Reshaping a minibinder for a bacterial glycosyl transferase

The surface our binder covers runs from an exposed strand near the target's N-terminus, across neighboring loops, to a helix near its C-terminus. The target is a bacterial glycosyl transferase family 28 C-terminal domain-containing protein, and the 68-residue binder meets it with strands, loops and a long helix. The structures here are models, so every effect on binding is a prediction rather than a measurement.

Target: MPQYQSTLDFVAGDLTLVMDTPSILGITPEELKDYRPAHPKYFHKTPKYRYGGACYAQLPGEVPEQVSKHFDTSGTKLYCAMGVSGSPEVLRSMINIVRDLDLRALIVTTTILDEGNNDSSGQVLIQPHVPAHLVNPMADFAITHGGAGTVQTAIHSGTPIVGIPMHQEQAGNVARVRKRGAGLMLWKSELTRNNLAASLETLISNDSYRENMQQLKSEQDQIDGAAVAAREIVNFLSASHD

Starting binder: DPDFEIRIFFFPPDDDDDDYFFFIVSVTAHKKPPDDERLVRRIKRLVRRRIDRALLPFRRRRRRRRRR

Each round mutates the baseline, meaning the best binder so far.

Round 1. Problem: How does changing valine 25 to threonine and leucine 56 to phenylalanine affect binding? Solution: Predicted binding erodes sharply, and the baseline stays. Val25 pairs backbones with target Leu17 and rests against Leu17 and Met19, whereas the more polar Thr25 holds no steady contact. Phe56 keeps target Leu59 and adds Ala57, but the binder shifts and its Tyr20 loses target Ala148. Either mutation could be responsible.

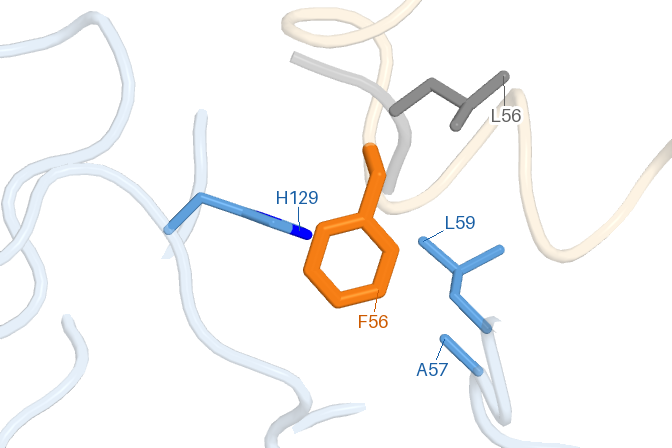
Leucine 56 to phenylalanine near target Ala57, Leu59 and His129, with the old side chain gray, the new one orange and target residues blue. Each close-up shows one of several predicted models, with close polar atoms joined by dashes; the discussion ignores those that don't recur across predictions.

Round 2. Problem: Is a colleague right that aspartate 16 to tyrosine with serine 26 to histidine binds more poorly? Solution: Yes, far more poorly in the model, so both are dropped. Loop residue Asp16 only grazes target Val84 and Ser85, while strand residue Ser26 hydrogen-bonds to the backbone of target Val11 and Gly13. Neither replacement finds a lasting partner, and the binder moves. Histidine may be too bulky here, though it is not tested alone.

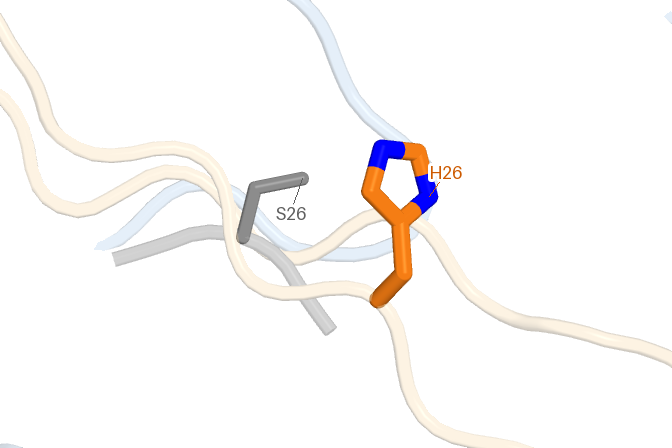
Serine 26 to histidine, with the old binder laid onto the new pose and no target residue close enough to draw.

Round 3. Problem: Does binding survive tyrosine 20 to aspartate intact? Solution: No, it is predicted to weaken greatly, and tyrosine stays. From its loop, Tyr20 pairs backbones with target Ala148 and lies against Ala148 and Gly149. With aspartate, the binder cannot be placed reliably. A short, charged side chain is probably a poor substitute for a ring on this uncharged patch.

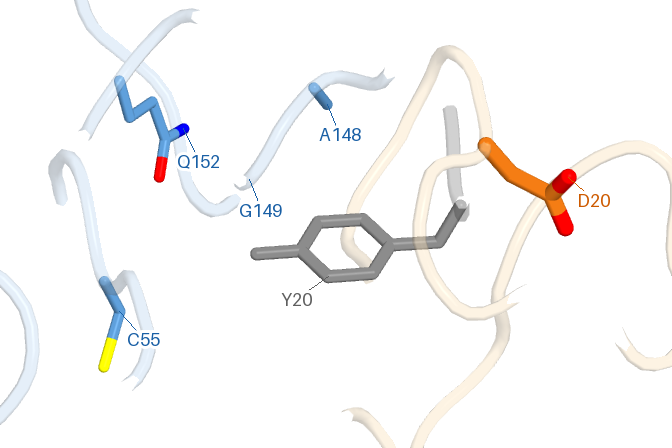
Tyrosine 20 to aspartate near target Cys55, Ala148, Gly149 and Gln152.

Round 4. Problem: Suppose we change phenylalanine 23 to tyrosine; would the binder be poorer? Solution: Yes, much poorer by prediction, so the baseline holds. Like Phe23, Tyr23 pairs its backbone with target Met19 and touches Met19 and Cys55. It even adds a hydrogen bond to the Cys55 backbone, though binder Phe21 loses target Leu25. These contacts hardly explain the drop; perhaps burying a hydroxyl costs more than the bond repays.

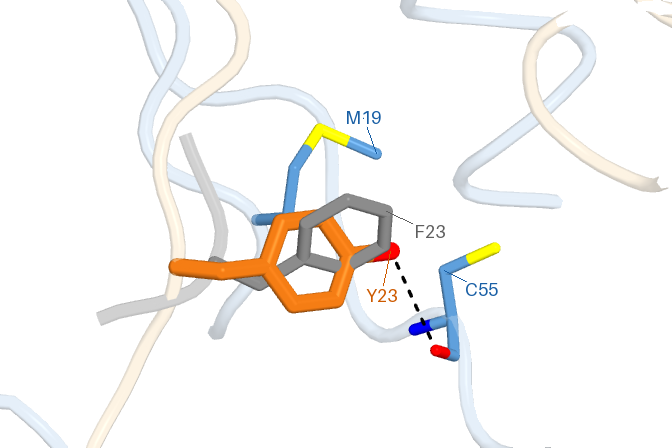
Phenylalanine 23 to tyrosine beside target Met19 and Cys55.

Round 5. Problem: Might valine 25 to phenylalanine with aspartate 36 to serine bind more poorly? Solution: Yes, far poorer binding is expected, and neither is kept. Phe25 retains valine's contacts with target Leu17 and Met19 and also reaches Ala229. Ser36, like the aspartate, merely brushes target Val234 from a loop. The contacts offer no clear cause, and the two effects cannot be separated.

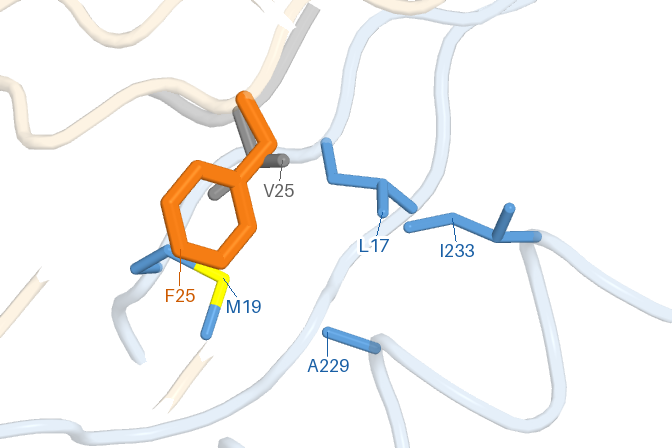
Valine 25 to phenylalanine among target Leu17, Met19, Ala229 and Ile233.

Round 6. Problem: What does aspartate 36 to glutamate do to binding? Solution: It erodes predicted binding, so aspartate remains. The longer side chain turns a glancing touch on target Val234 into real packing and hydrogen-bonds to Ser238. Elsewhere, binder Val25 stops leaning on target Leu17, although its neighbors gain contacts. Why the balance is unfavorable is unclear.

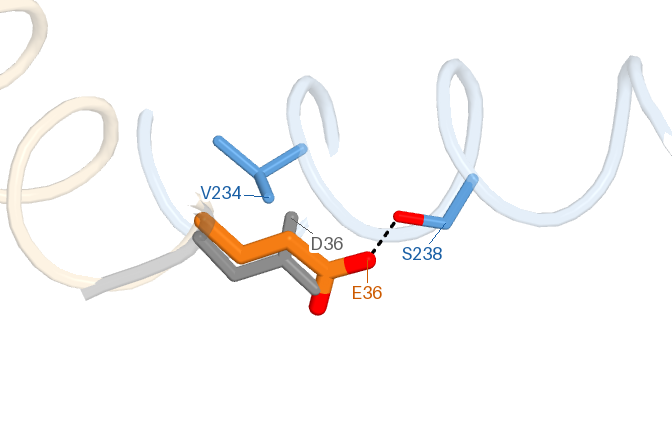
Aspartate 36 to glutamate beside target Val234 and Ser238.

Round 7. Problem: Is my colleague correct that alanine 29 to proline weakens binding? Solution: Yes, severely in the model, and it is discarded. Ala29, in the binder's second strand, makes a backbone hydrogen bond to target Asp14. Pro29 has no stable contact, the binder shifts, and its Tyr20 leaves target Ala148 and Gly149. Proline's missing amide hydrogen and constrained backbone likely disrupt the strand.

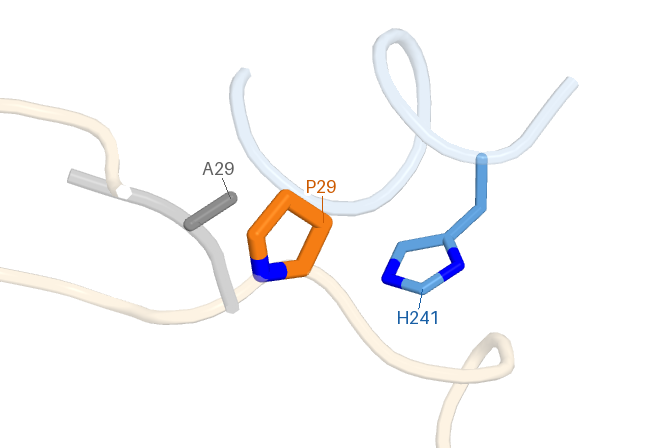
Alanine 29 to proline near target His241, with the old binder laid onto the new pose.

Round 8. Problem: Does binding come through leucine 56 to valine intact? Solution: No, predicted binding weakens, and leucine stays. Both side chains touch target Leu59 from the loop after the long helix, so the contacts say little. Valine's shorter reach may make the fit less snug.

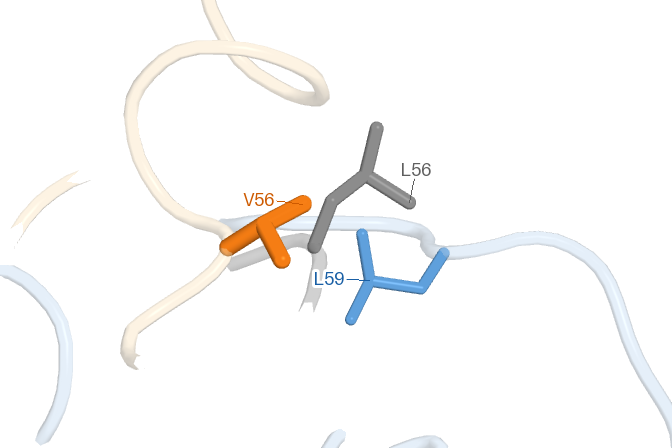
Leucine 56 to valine beside target Leu59.

Round 9. Problem: With alanine 29 to glycine, would this become a poorer binder? Solution: Yes, a far poorer one by prediction, so we keep alanine. Gly29 trades the backbone bond to target Asp14 for one to His241. The binder shifts, again parting its Tyr20 from target Ala148. Glycine is floppy where proline is rigid, but both tend to destabilize strands, which may explain their shared result.

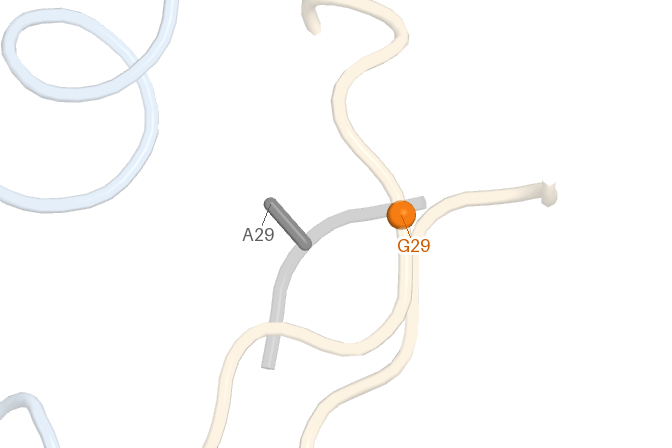
Alanine 29 to glycine, with the old binder laid onto the new pose and no target residue within drawing range.

Round 10. Problem: Should we expect phenylalanine 21 to leucine to bind more poorly? Solution: Yes, poorer binding is expected, and the baseline stands. At the start of the second strand, Phe21 spans target Tyr4, Leu25 and Glu169, while Leu21 reaches only Glu169. Binder Lys44 also loses its salt bridge to target Asp224. The ring's breadth seems to matter.

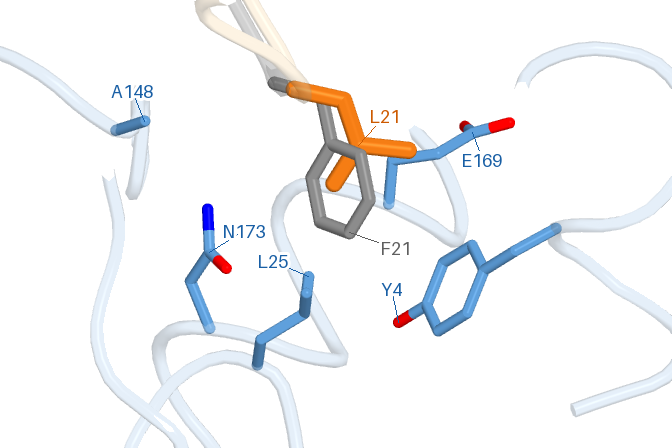
Phenylalanine 21 to leucine among target Tyr4, Leu25, Ala148, Glu169 and Asn173.

Round 11. Problem: How does proline 33 to leucine change binding? Solution: It boosts predicted binding and becomes the baseline. Pro33 sits in a loop against target Leu237. Leu33 keeps that greasy contact and adds a backbone-to-backbone hydrogen bond with Leu237, plausibly because it has the amide hydrogen that proline lacks. Binder Tyr20 also gains a bond to the backbone of target Gly149.

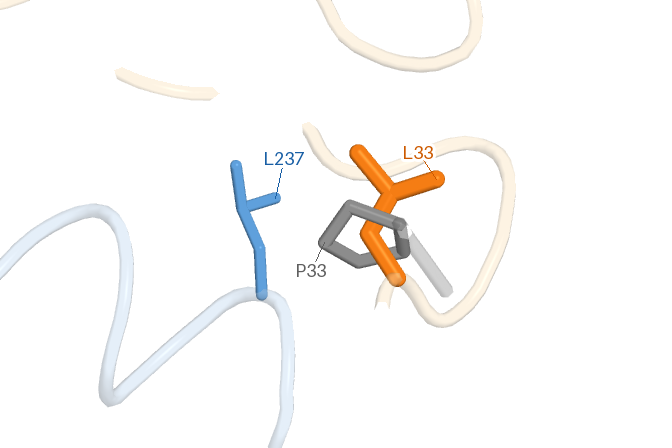
Proline 33 to leucine beside target Leu237.

Round 12. Problem: Does aspartate 16 to asparagine with isoleucine 24 to leucine bind more poorly, as a colleague suspects? Solution: No, the model has it binding more strongly, and both join the baseline. Asn16 gives up aspartate's contact with target Val84. In the strand, Leu24 keeps target Val18 and swaps Val11 for Thr16. Binder Ser26 now hydrogen-bonds to target Thr16 and the Leu15 backbone, and binder Phe22 gains target Leu8. The strand may sit more comfortably, but neither mutation can claim the credit alone.

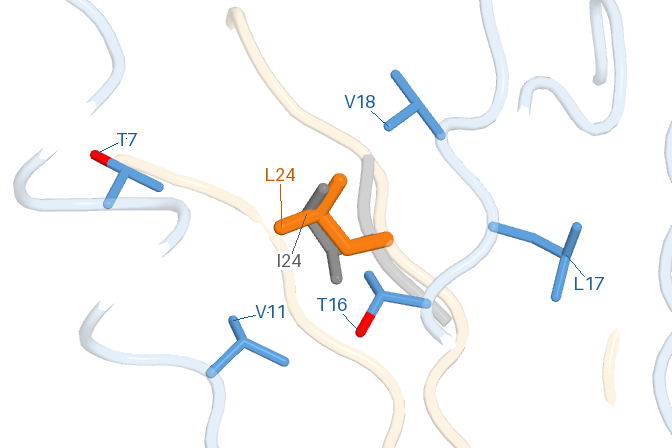
Isoleucine 24 to leucine among target Thr7, Val11, Thr16, Leu17 and Val18.

Round 13. Problem: Does binding survive phenylalanine 22 to tyrosine with alanine 29 to arginine? Solution: Yes, it is predicted to be about the same, so the baseline is unchanged. Tyr22 keeps target Tyr4, Thr7 and Leu25 but loses Leu8 and Val18. Arg29 preserves the backbone bond to target Asp14, lies against Phe236 and Leu237, and bonds to the backbone of Phe236 and Ala239. Gains and losses may cancel.

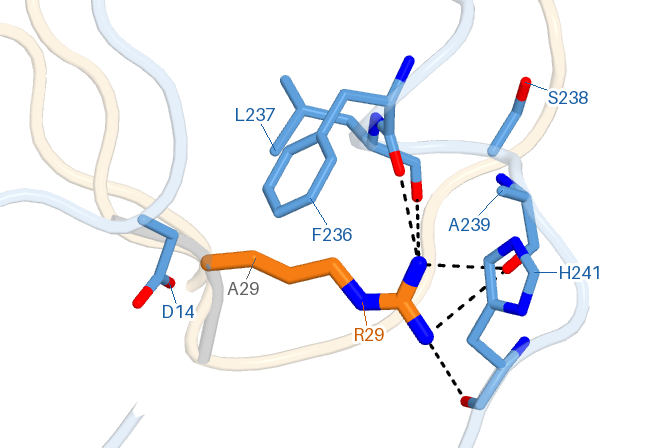
Alanine 29 to arginine near target Asp14, Phe236, Leu237, Ala239 and His241.

Round 14. Problem: Suppose we change aspartate 19 to glutamate; would binding suffer? Solution: Yes, the prediction is poorer, and aspartate stays. In its loop, Asp19 hydrogen-bonds to target His145 and to both the side chain and backbone of Ser85. Glu19 merely touches Ser85. The charge is the same, so the extra carbon probably pushes the carboxylate out of position.

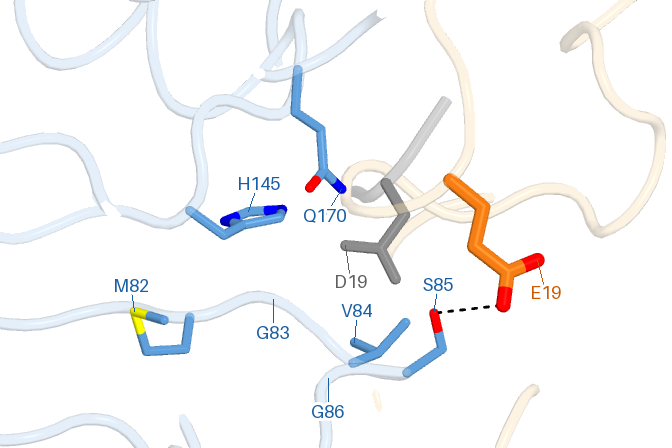
Aspartate 19 to glutamate near target Val84, Ser85 and His145.

Round 15. Problem: Might aspartate 18 to glutamate with leucine 55 to threonine bind more poorly? Solution: No, binding should be similar by prediction, and the baseline holds. Glu18 keeps the loop's backbone bond to target His145 but drops aspartate's bond to Thr150. In the helix, Thr55 touches target Ala57 as leucine does. Both positions seem forgiving, at least together.

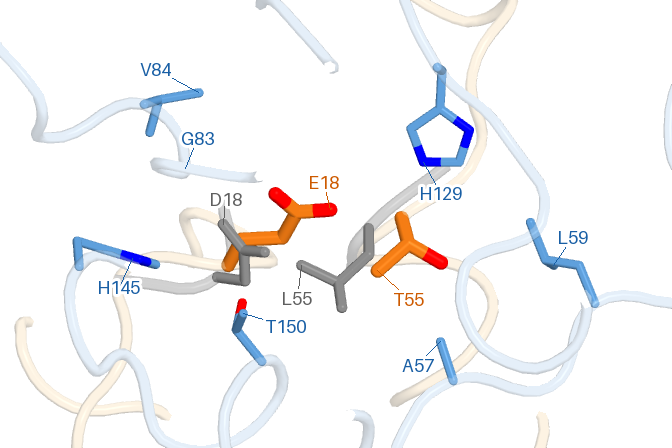
Aspartate 18 to glutamate and leucine 55 to threonine, with target Ala57, His145 and Thr150 among the residues drawn.

Round 16. Problem: How does tyrosine 20 to aspartate with phenylalanine 23 to tyrosine affect binding? Solution: It erodes predicted binding drastically, and both are dropped. The baseline's Tyr20 holds target Ala148, and its Phe23 holds Met19 and Cys55, but the variant has no dependable modeled position. This agrees with each mutation's result alone in rounds 3 and 4.

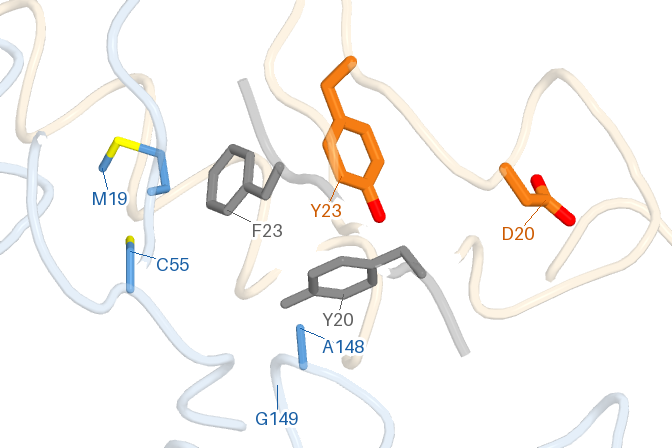
Tyrosine 20 to aspartate and phenylalanine 23 to tyrosine near target Met19, Cys55, Ala148 and Gly149, with the variant laid onto the earlier design's pose.

The best design comes from round 12 and carries aspartate 16 to asparagine, isoleucine 24 to leucine and proline 33 to leucine. It is predicted to bind far better than the start, with a confidently modeled interface.

Final binder: DPDFEIRIFFFPPDDNDDDYFFFLVSVTAHKKLPDDERLVRRIKRLVRRRIDRALLPFRRRRRRRRRR

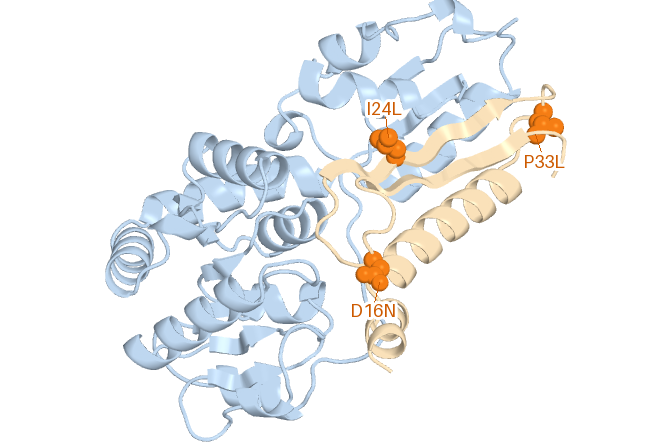
The whole final complex, with the target pale blue, the binder pale orange and side chains that differ from the start as orange spheres.

So what does this target want? The predictions favor a binder strand paired with the target's backbone from Asp14 to Met19. That strand does best with phenylalanine at 21 and 23 and with a residue at 29, such as alanine or arginine, that keeps the bond to target Asp14. Binder Leu24, Val25 and Ser26 complete it, though their alternatives were only compared in paired mutations.

In the binder's loops, the models favor a short acid at 19 for target Ser85 and His145, tyrosine at 20 against target Ala148, and leucine at 33 against target Leu237. The binder's helix offers hydrophobic Val40, Ile43 and Val47 to the target's C-terminal helix, flanked by salt bridges to target Arg231 and Asp224, although these residues go untested.

The predictions argue against aspartate at binder position 20, leucine at 21, tyrosine at 23, proline or glycine at 29, glutamate at 19 or 36, and valine at 56. They also caution that an added hydrogen bond need not make a better binder.